Antibody edits against a UBN2 domain-containing protein

The site on this UBN2 domain-containing protein from Dorcoceras hygrometricum is largely helical and mixes charged side chains with greasy ones. An antibody must cover the nonpolar surface while giving partners to any charges it screens from water. All structures and binding effects here are computed from modelled interfaces, not measured.

Target: MFSKIQTCTIAREIWEKLTQICEGNEETKENKVIVALRKFELIKMKPEETMTEFDERFSSLVIELARLNKTYRNRELDLKVMQALPKE

Starting antibody Fv: VH: QVHLQQSGAELLRPGTSVKMSCKASGYTNIYAIIGWTKQRPGHGLEWIGDIFPHSGNINYNEKFKGKATLTADKSSSTAYMQFSSLTSEDSAIYYCARFSLKFFSQRLDYYWGQGTSVTVSS VL: DIILTQDELSNPVTSGESVSISCRSSKSLLNLLGINLLNWFLQRPGQSPQLLIYLASNRDSGVSDRFSGSGSGTDFTLEISRVKAEDVGVYYCQQILSSPPTFGGGTKLEIK

Computed backbone of the complex, before any changes:
């Protein structure tokens, strides 16, 4: 099980890769894509969520986005990774 | 620890429908993905579709769109697949599978049900 | 759809020997995170598939260390050392990168 700092670092690297790929791909405006992208932009570890539960939730969303094969347009992902975990 | 129990064998006539079930026990991961496969005698494994119960998203193999209907009941941890307009080519063993990824841990949990045998005969 | 191609084994294998099973993908199976989304299963006669190797190279819990997976991108290999009678069955690779997930055609392992 990763520490909170390790988890944040890994999530940041993942986020950066998703941003780079989404910006290079064709764009789409389907409602499913917009909803999934908004969930990803706003993803944050919930107050009573364990790291394992967050890993599962985050990973499921990454799979969902990848299957949609859509462009992700959020250019300010670096800080979202740090904000997804509780402040401590 | 995770067990997937599928509904019993079915003997059906052409043109009818069948609904089979897959009940999960021994787990608490609500982000797992539930998929269904078809295996005819002498053939390999063919993915029919999958459902993300937490979001409600469903993905069908194009070959089975209009043929298969996937649903899930989160309160009973049970997934369902319905096949319509049965023909002899639908005679097969149908498996459910349940998997979840954890990218931070680089782990995959992947469990199979025992299969539901469907025989379509006139 | 992503096509996975598995070669046939040319001959039944002698018990105790090692065997390699290949899986080639029509498209790279590295996802956005650099993880190979390729799994290996064994289906013994009359049984459900059993997960052996996940994410190209990770052995599932309880699976013998005689099994190992390797490869990346489009070319993957399952190695089975000291083949035993219990290893008889059909080996499938599966990609879970894109919808629909697809399987290879299977590689049948027989022992003479």
């Amino acid at each position: 099980m990763f520490s909170k700092i390790q988890t944040c670092t890994i999530a940041r690297e993942i986020w950066e890769k998703l941003t780079q790929i989404c910006e290079g791909n064709e764009e789409t405006k389907e409602n499913k894509v917009i909803v999934a992208l908004r969930k990803f932009e706003l993803i944050k570890m919930k107050p009573e969520e364990t790291m394992t539960e967050f890993d599962e939730r985050f990973s499921s969303l990454v799979i969902e986005l990848a299957r949609l094969n859509k462009t992700y347009r959020n250019r300010e992902l670096d800080l979202k990774v740090m904000q997804a975990l509780p402040k401590e | 620890q995770v067990h997937l129990q599928q509904s019993g064998a079915e003997l059906l006539r052409p043109g009818t429908s069948v609904k089979m079930s897959c009940k999960a026990s021994g787990y608490t991961n609500i982000y797992a993905i539930i998929g269904w496969t078809k295996q005819r005698p002498g053939h390999g494994l063919e993915w029919i579709g999958d459902i993300f119960p937490h979001s409600g998203n469903i993905n069908y193999n194009e070959k089975f769109k209009g043929k298969a209907t996937l649903t899930a009941d989160k309160s009973s941890s049970t997934a369902y697949m319905q096949f319509s307009s049965l023909t002899s080519e639908d005679s097969a063993i149908y498996y459910c599978a349940r998997f979840s990824l954890k990218f931070f841990s680089q782990r995959l949990d992947y469990y199979w049900g025992q299969g539901t045998s469907v025989t379509v005969s006139s | 759809d992503i096509i996975l191609t598995q070669d046939e084994l040319s001959n039944p294998v002698t018990s105790g020997e090692s065997v390699s099973i290949s899986c080639r993908s029509s498209k790279s199976l590295l996802n956005l995170l650099g993880i190979n989304l390729l799994n290996w299963f064994l289906q013994r006669p009359g049984q459900s598939p059993q997960l052996l190797i996940y994410l190209a190279s990770n052995r599932d819990s309880g699976v013998s260390d005689r099994f190992s997976g390797s490869g990346s991108g489009t070319d993957f290999t399952l190695e089975i050392s000291r083949v035993k009678a219990e290893d008889v069955g059909v080996y499938y690779c599966q990609q879970i990168l894109s919808s629909p997930p697809t399987f290879g055609g299977g590689t049948k392992l027989e022992i003479k």

H: and L: mark the antibody's heavy and light chains, each numbered sequentially, and unprefixed residues belong to the target. The starting design is the first lead.

Mutant 1. The edits are alanine in place of H:Ser55, which hydrogen-bonds to Glu64; glycine in place of H:Phe104, whose CDR-H3 ring lies against Phe2, Thr7, Ile10, Phe54, Asp55 and Phe58; and phenylalanine in place of L:Leu97, which grazes Arg67. Predicted affinity falls sharply, and no reliable binding mode emerges. Losing the ring's broad nonpolar contact is a plausible cause, though the edits cannot be separated.

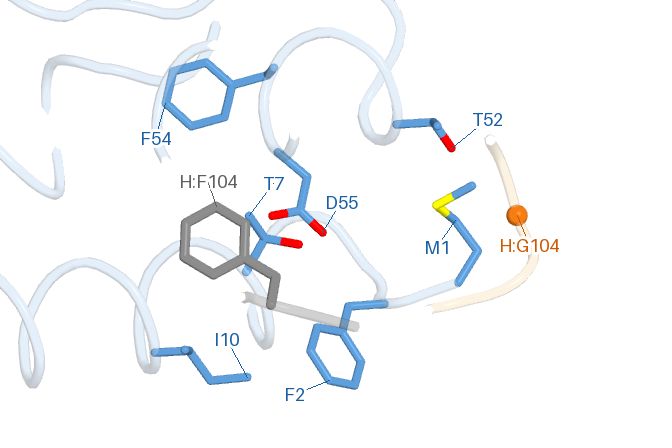
Glycine in place of H:Phe104, overlaid on the earlier pose near Phe2, Ile10 and Phe54, with the old side chain gray, the new residue orange and the target blue. Dashes in these pictures mark polar contacts in a single prediction; the text goes by what most predictions agree on, which may be fewer bonds.

Mutant 2. This has alanine in place of H:Ser55, the Glu64 partner, and leucine in place of H:Phe103, which covers Ser59, Val62 and Ile63 from CDR-H3. It ranks far below the current lead. The pose is too uncertain to show whether the missing hydroxyl or the missing ring matters more.

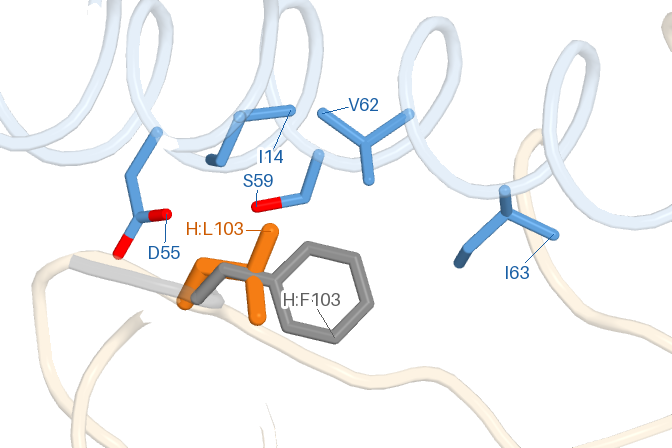
Leucine in place of H:Phe103, with Ser59, Val62 and Ile63.

Mutant 3. Phenylalanine goes in place of H:Leu101, which rests on Ile63, and isoleucine in place of L:Leu33, a CDR-L1 contact for Ile14. The calculation strongly disfavors the pair and yields no dependable placement. Both positions stay hydrophobic, so shape may be at fault, but there are no contacts to confirm it.

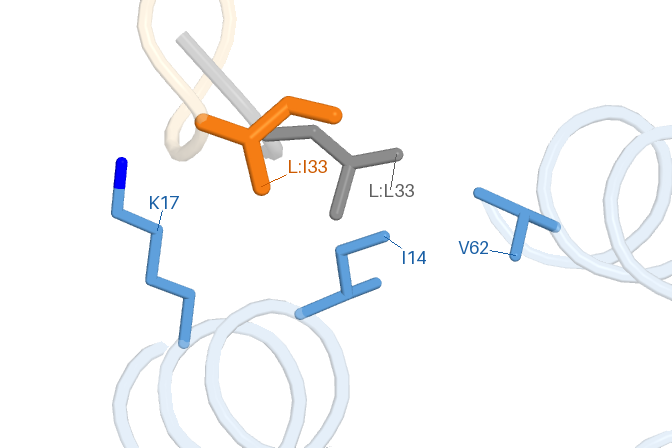
Isoleucine in place of L:Leu33, overlaid on the earlier pose near Ile14, Lys17 and Val62.

Mutant 4. The edits put asparagine in place of H:Ser55 beside Glu64, serine in place of H:Phe103 over Val62 and Ile63, and glutamate in place of L:Ile96, which just reaches Arg67. The predicted effect is strongly negative, and the complex is unresolved. Serine probably leaves nonpolar surface uncovered, and an acid near Arg67 does not rescue the combination.

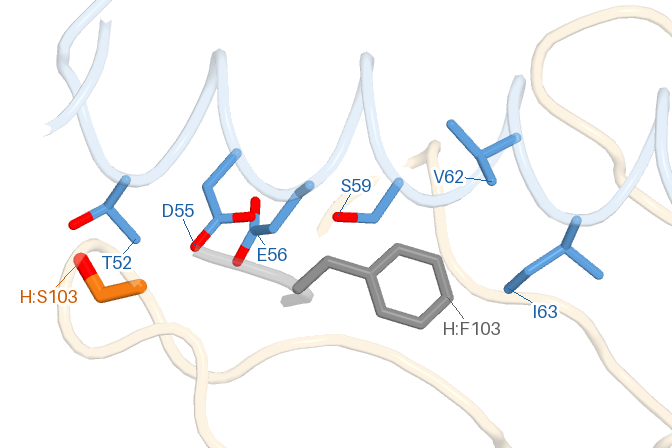
Serine in place of H:Phe103, overlaid on the earlier pose near Ser59, Val62 and Ile63.

Mutant 5. Tyrosine in place of H:Asp50, the CDR-H2 salt-bridge partner of Arg67, comes with glycine in place of L:Ser99, which leans on the same arginine from CDR-L3. The mutant ranks lower. No trustworthy pose results, but taking away the arginine's countercharge is a likely cost.

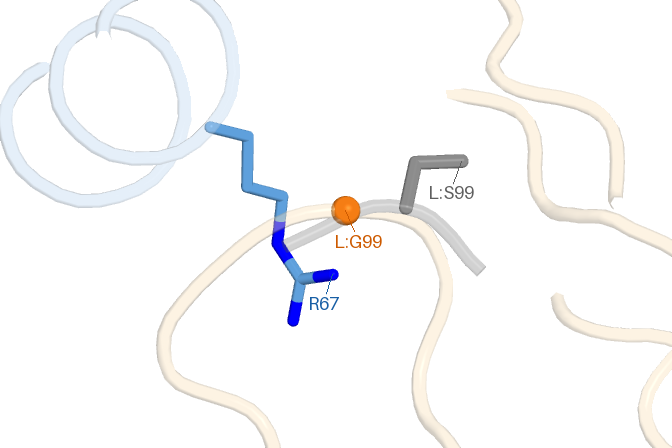
Glycine in place of L:Ser99, with Arg67.

Mutant 6. All edits fall in CDR-H3: arginine in place of H:Lys102, which lies along Asp55 and Glu56; leucine in place of H:Phe104, on the nonpolar patch around Phe54; and arginine in place of H:Gln106, which has no persistent contact. Predicted affinity rises, and this becomes the current lead. H:Arg102 keeps the same neighbors, while H:Arg106 stays off the target. H:Leu104 retains Phe54, Phe58 and the backbone hydrogen bond to Asp55, giving up Phe2, Thr7 and Ile10. Added positive charge may suit this acidic stretch, or leucine may fit more easily, but no single edit can be credited.

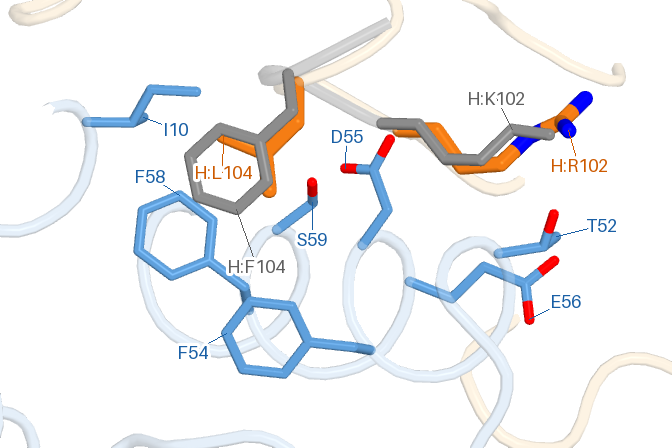
Leucine in place of H:Phe104 and arginine in place of H:Lys102, with Phe54, Asp55, Glu56 and Phe58.

Mutant 7. Here glycine stands in place of H:Leu104, the contact for Phe54 and Phe58, and methionine in place of L:Leu33, which now only brushes Phe58 and Val62. The pair is predicted to diminish binding greatly, leaving no credible pose. The echo of mutant 1 suggests that H:104 needs a nonpolar side chain.

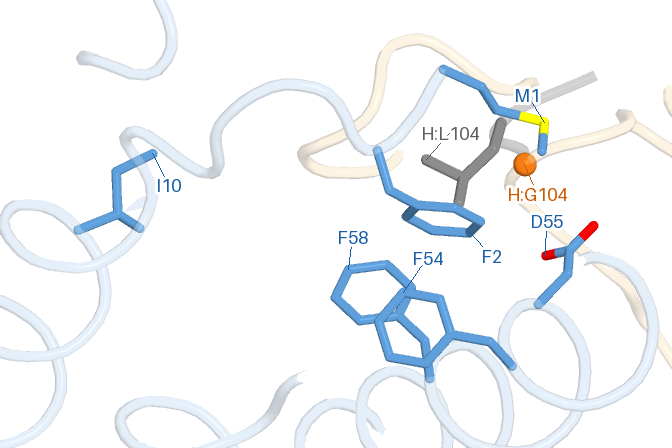
Glycine in place of H:Leu104, with Phe54, Asp55 and Phe58.

Mutant 8. The edits are phenylalanine in place of H:Tyr31, which spans Glu56, Arg57 and Ser60 from CDR-H1; leucine in place of H:Phe103, over Ser59, Val62 and Ile63; and glycine in place of H:Ser105, which bonds to Asp55 through both backbone and hydroxyl. Predicted affinity falls. H:Phe31 keeps its neighbors, but H:Leu103 misses Ile63 and H:Gly105 offers only the backbone bond. Leaving the Asp55 carboxylate less well satisfied may contribute.

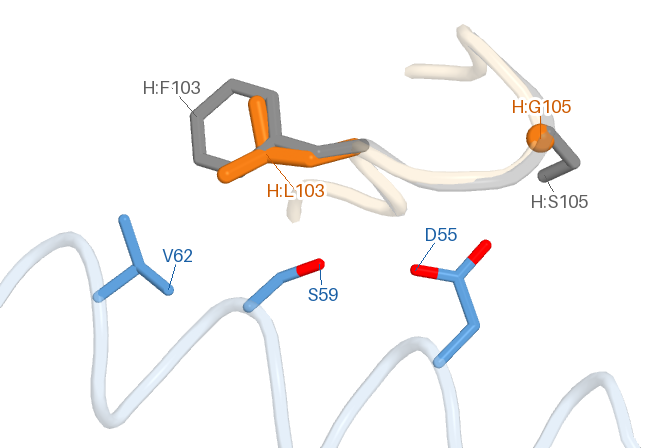
Leucine in place of H:Phe103 and glycine in place of H:Ser105 near Asp55, Ser59 and Val62, with the old binder overlaid on the new pose.

Mutant 9. Lysine in place of H:Leu104, against Phe54, Asp55 and Phe58, accompanies aspartate in place of L:Ser99, whose backbone now bonds to Lys70. This ranks far lower, with no settled binding mode. Although each new charge has an opposite one nearby, burying lysine against aromatic rings is probably costly.

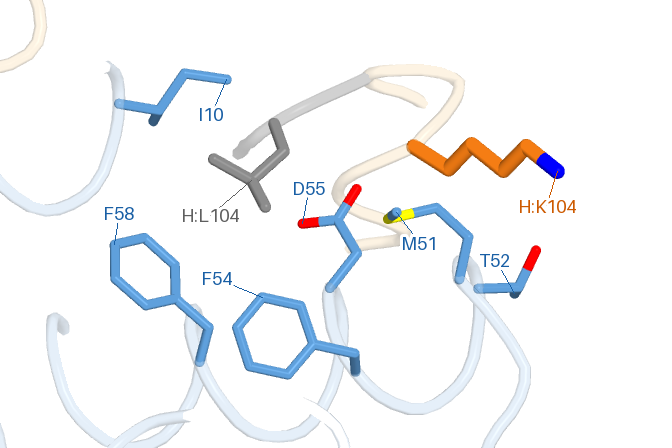
Lysine in place of H:Leu104, overlaid on the earlier pose near Phe54, Asp55 and Phe58.

Mutant 10. CDR-H1 receives serine in place of H:Asn29, which lies against Glu56 and hydrogen-bonds to it, and tyrosine in place of H:Ile33, now in marginal contact with Ile63. The calculation favors the pair, and both edits enter the current lead. H:Ser29 preserves the Glu56 bond, and H:Ser100 gains one. H:Tyr33 lies across Ile63 and Glu64 and hydrogen-bonds to the latter. A ring tipped with a hydroxyl seems well suited to adjacent greasy and acidic residues, though it is not tested alone.

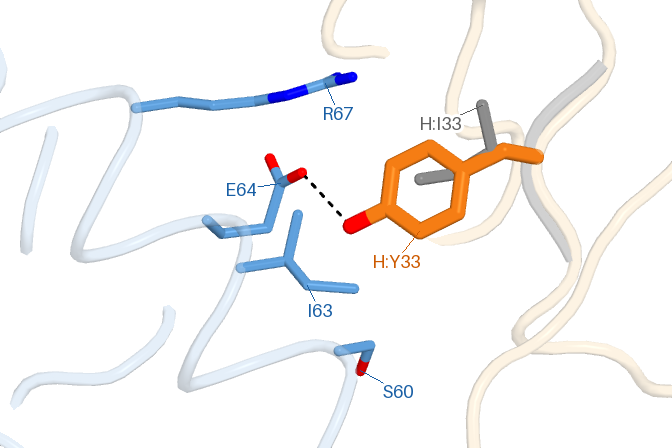
Tyrosine in place of H:Ile33 near Ile63 and Glu64, with the old binder overlaid on the new pose.

Mutant 11. This puts valine in place of H:Leu101 and leucine in place of H:Phe103, both of which touch Ile63. Predicted affinity is essentially unchanged, so the current lead stays. H:Val101 still reaches Ile63; H:Leu103 does not, but keeps Ser59, Val62 and its backbone bonds. The ring is therefore dispensable in this combination, perhaps because H:Tyr33 now also covers Ile63.

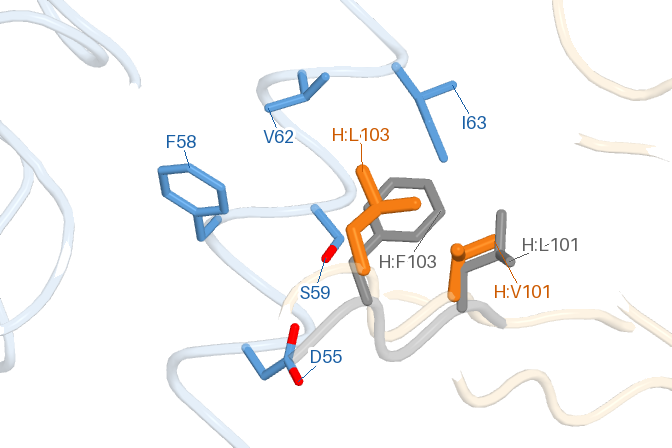
Leucine in place of H:Phe103 and valine in place of H:Leu101, with Ser59, Val62 and Ile63.

Mutant 12. The edits are tyrosine in place of H:Leu101, on Ile63, and valine in place of L:Gly34, which has no lasting contact. The mutant ranks about level and is not carried forward. H:Tyr101 meets Ile63 and L:Val34 remains clear of the target, but the pose shifts: H:Tyr33 gains Ser60, and both it and H:Phe52 lose Glu64. A ring can apparently fit at H:101, so bulk alone may not explain mutant 3.

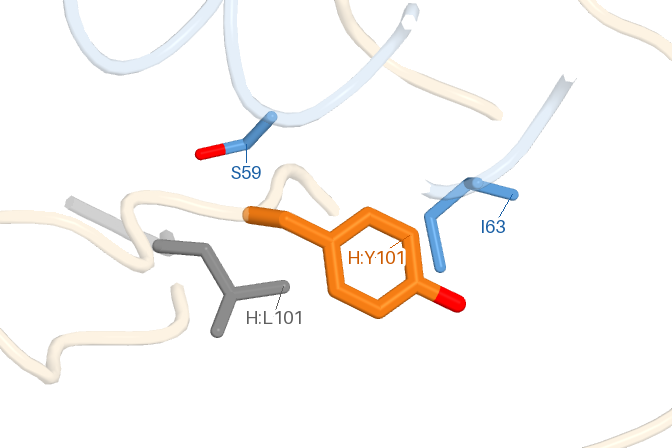
Tyrosine in place of H:Leu101, with Ser59 and Ile63.

Mutant 13. Serine goes in place of H:Phe103, over Ser59, Val62 and Ile63, and asparagine in place of L:Ser99, the backbone partner of Lys70. The predicted effect is negative. H:Ser103 keeps its backbone bonds and adds a side-chain bond to Ser59, but abandons Val62 and Ile63. L:Asn99 loses Lys70 and only skims Arg67, and H:Ser100 releases Glu56. New hydrogen bonds, including some from H:Tyr33 and H:Leu101, seem not to repay these losses.

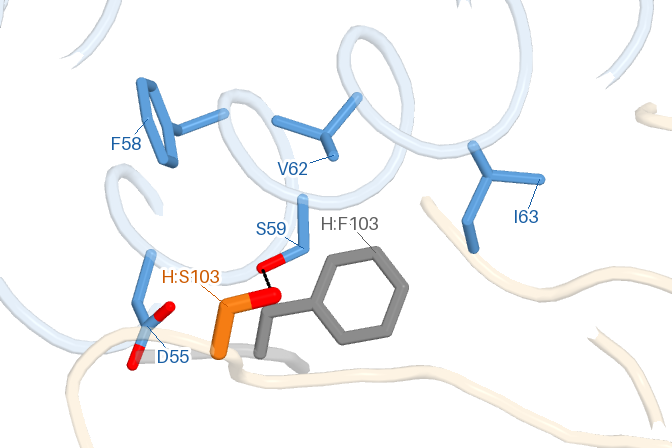
Serine in place of H:Phe103, with Ser59, Val62 and Ile63.

Mutant 14. This combines lysine in place of H:Ser100, which bonds to Glu56; tyrosine in place of H:Leu104, against Phe54, Asp55 and Phe58; and phenylalanine in place of L:Leu32, which grazes Met82. It ranks below the current lead. H:Lys100 forms a salt bridge with Glu56 and L:Phe32 reaches Val62, yet H:Tyr104 holds only Asp55. Lost contact with the aromatic patch probably outweighs the gains. Since phenylalanine occupies that patch in the starting design, the hydroxyl may be the obstacle.

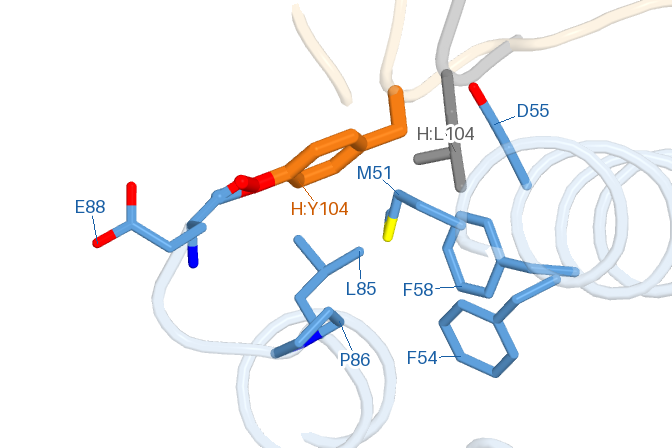
Tyrosine in place of H:Leu104, with Phe54, Asp55 and Phe58.

Mutant 15. The edits are serine in place of H:Asp50, paired with Arg67; isoleucine in place of H:Ser55, now at the fringe of Glu64; and leucine in place of H:Phe103, over Val62 and Ile63. Predicted affinity falls steeply, and the antibody docks differently. H:Ser50 has no stable partner, H:Ile55 meets Ile63, and H:Leu103 only brushes Asp55 and Asp78. Because mutant 11 tolerates that leucine, the lost salt bridge and the isoleucine are the likelier causes.

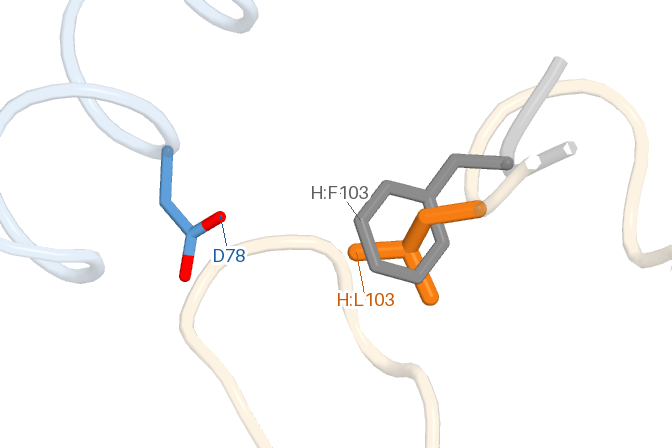
Leucine in place of H:Phe103 near Asp78, with the old binder overlaid on the new pose.

Mutant 16. Methionine in place of H:Ser55 and glycine in place of L:Leu32 alter residues that lightly touch Glu64 and Met82, respectively. The pair is predicted to boost binding and becomes the current lead. H:Met55 only skims Lys39, Leu61 and Glu64, while L:Gly32 bonds to Asn74, backbone to backbone. H:Leu104 gains Val81, H:Arg102 gains Thr52 and H:Asn57 settles against Glu64, although L:Ser99 loses Lys70. Glycine may let CDR-L1 approach more closely, but its share of the gain is unknown.

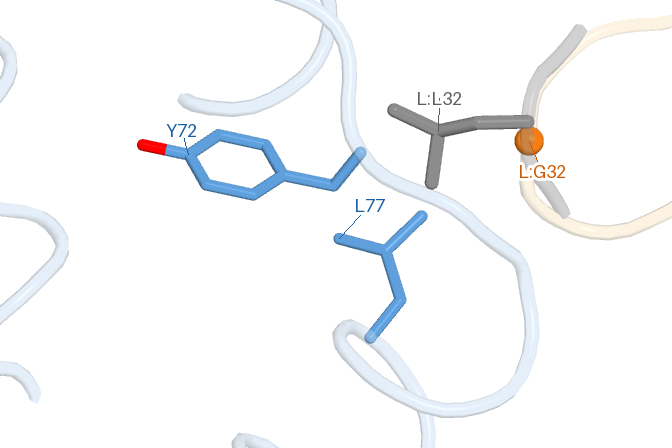
Glycine in place of L:Leu32 near Tyr72 and Leu77, with the old binder overlaid on the new pose.

The best design is mutant 16, which also carries the edits of mutants 6 and 10. It ranks far above the start, with a confidently predicted interface.

Final antibody Fv: VH: QVHLQQSGAELLRPGTSVKMSCKASGYTSIYAYIGWTKQRPGHGLEWIGDIFPHMGNINYNEKFKGKATLTADKSSSTAYMQFSSLTSEDSAIYYCARFSLRFLSRRLDYYWGQGTSVTVSS VL: DIILTQDELSNPVTSGESVSISCRSSKSLLNGLGINLLNWFLQRPGQSPQLLIYLASNRDSGVSDRFSGSGSGTDFTLEISRVKAEDVGVYYCQQILSSPPTFGGGTKLEIK

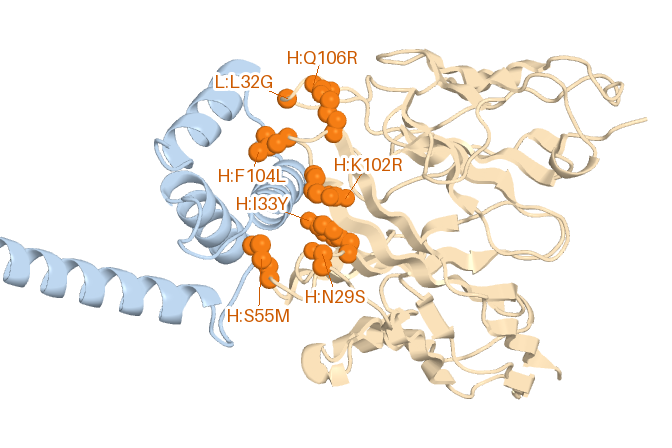
The final complex, with the target pale blue, the binder pale orange and side chains that differ from the start as orange spheres.

The predictions favor a CDR-H3 that covers nonpolar surface while satisfying the acids beside it. That means leucine at H:104 against Phe54, Phe58 and Val81, phenylalanine at H:103 over Val62 and Ile63 (leucine is sometimes tolerated), and a hydrophobic contact for Ile63 at H:101. Asp55 takes hydrogen bonds from the backbone of H:103 to H:105 and from the H:Ser105 hydroxyl. Glu56 pairs with H:Arg102 and the serines at H:29 and H:100, with H:Tyr31 alongside.

Further along the helix, the favored design has H:Tyr33 across Ile63 and Glu64, H:Asn57 bonding to Glu64 and H:Asp50 paired with Arg67, while glycine at L:32 meets the Asn74 backbone. The calculations argue against glycine, lysine or tyrosine at H:104, serine at H:103 and removal of the acid at H:50. Every mutant combines edits, so these preferences are inferences, best supported where a pattern recurs.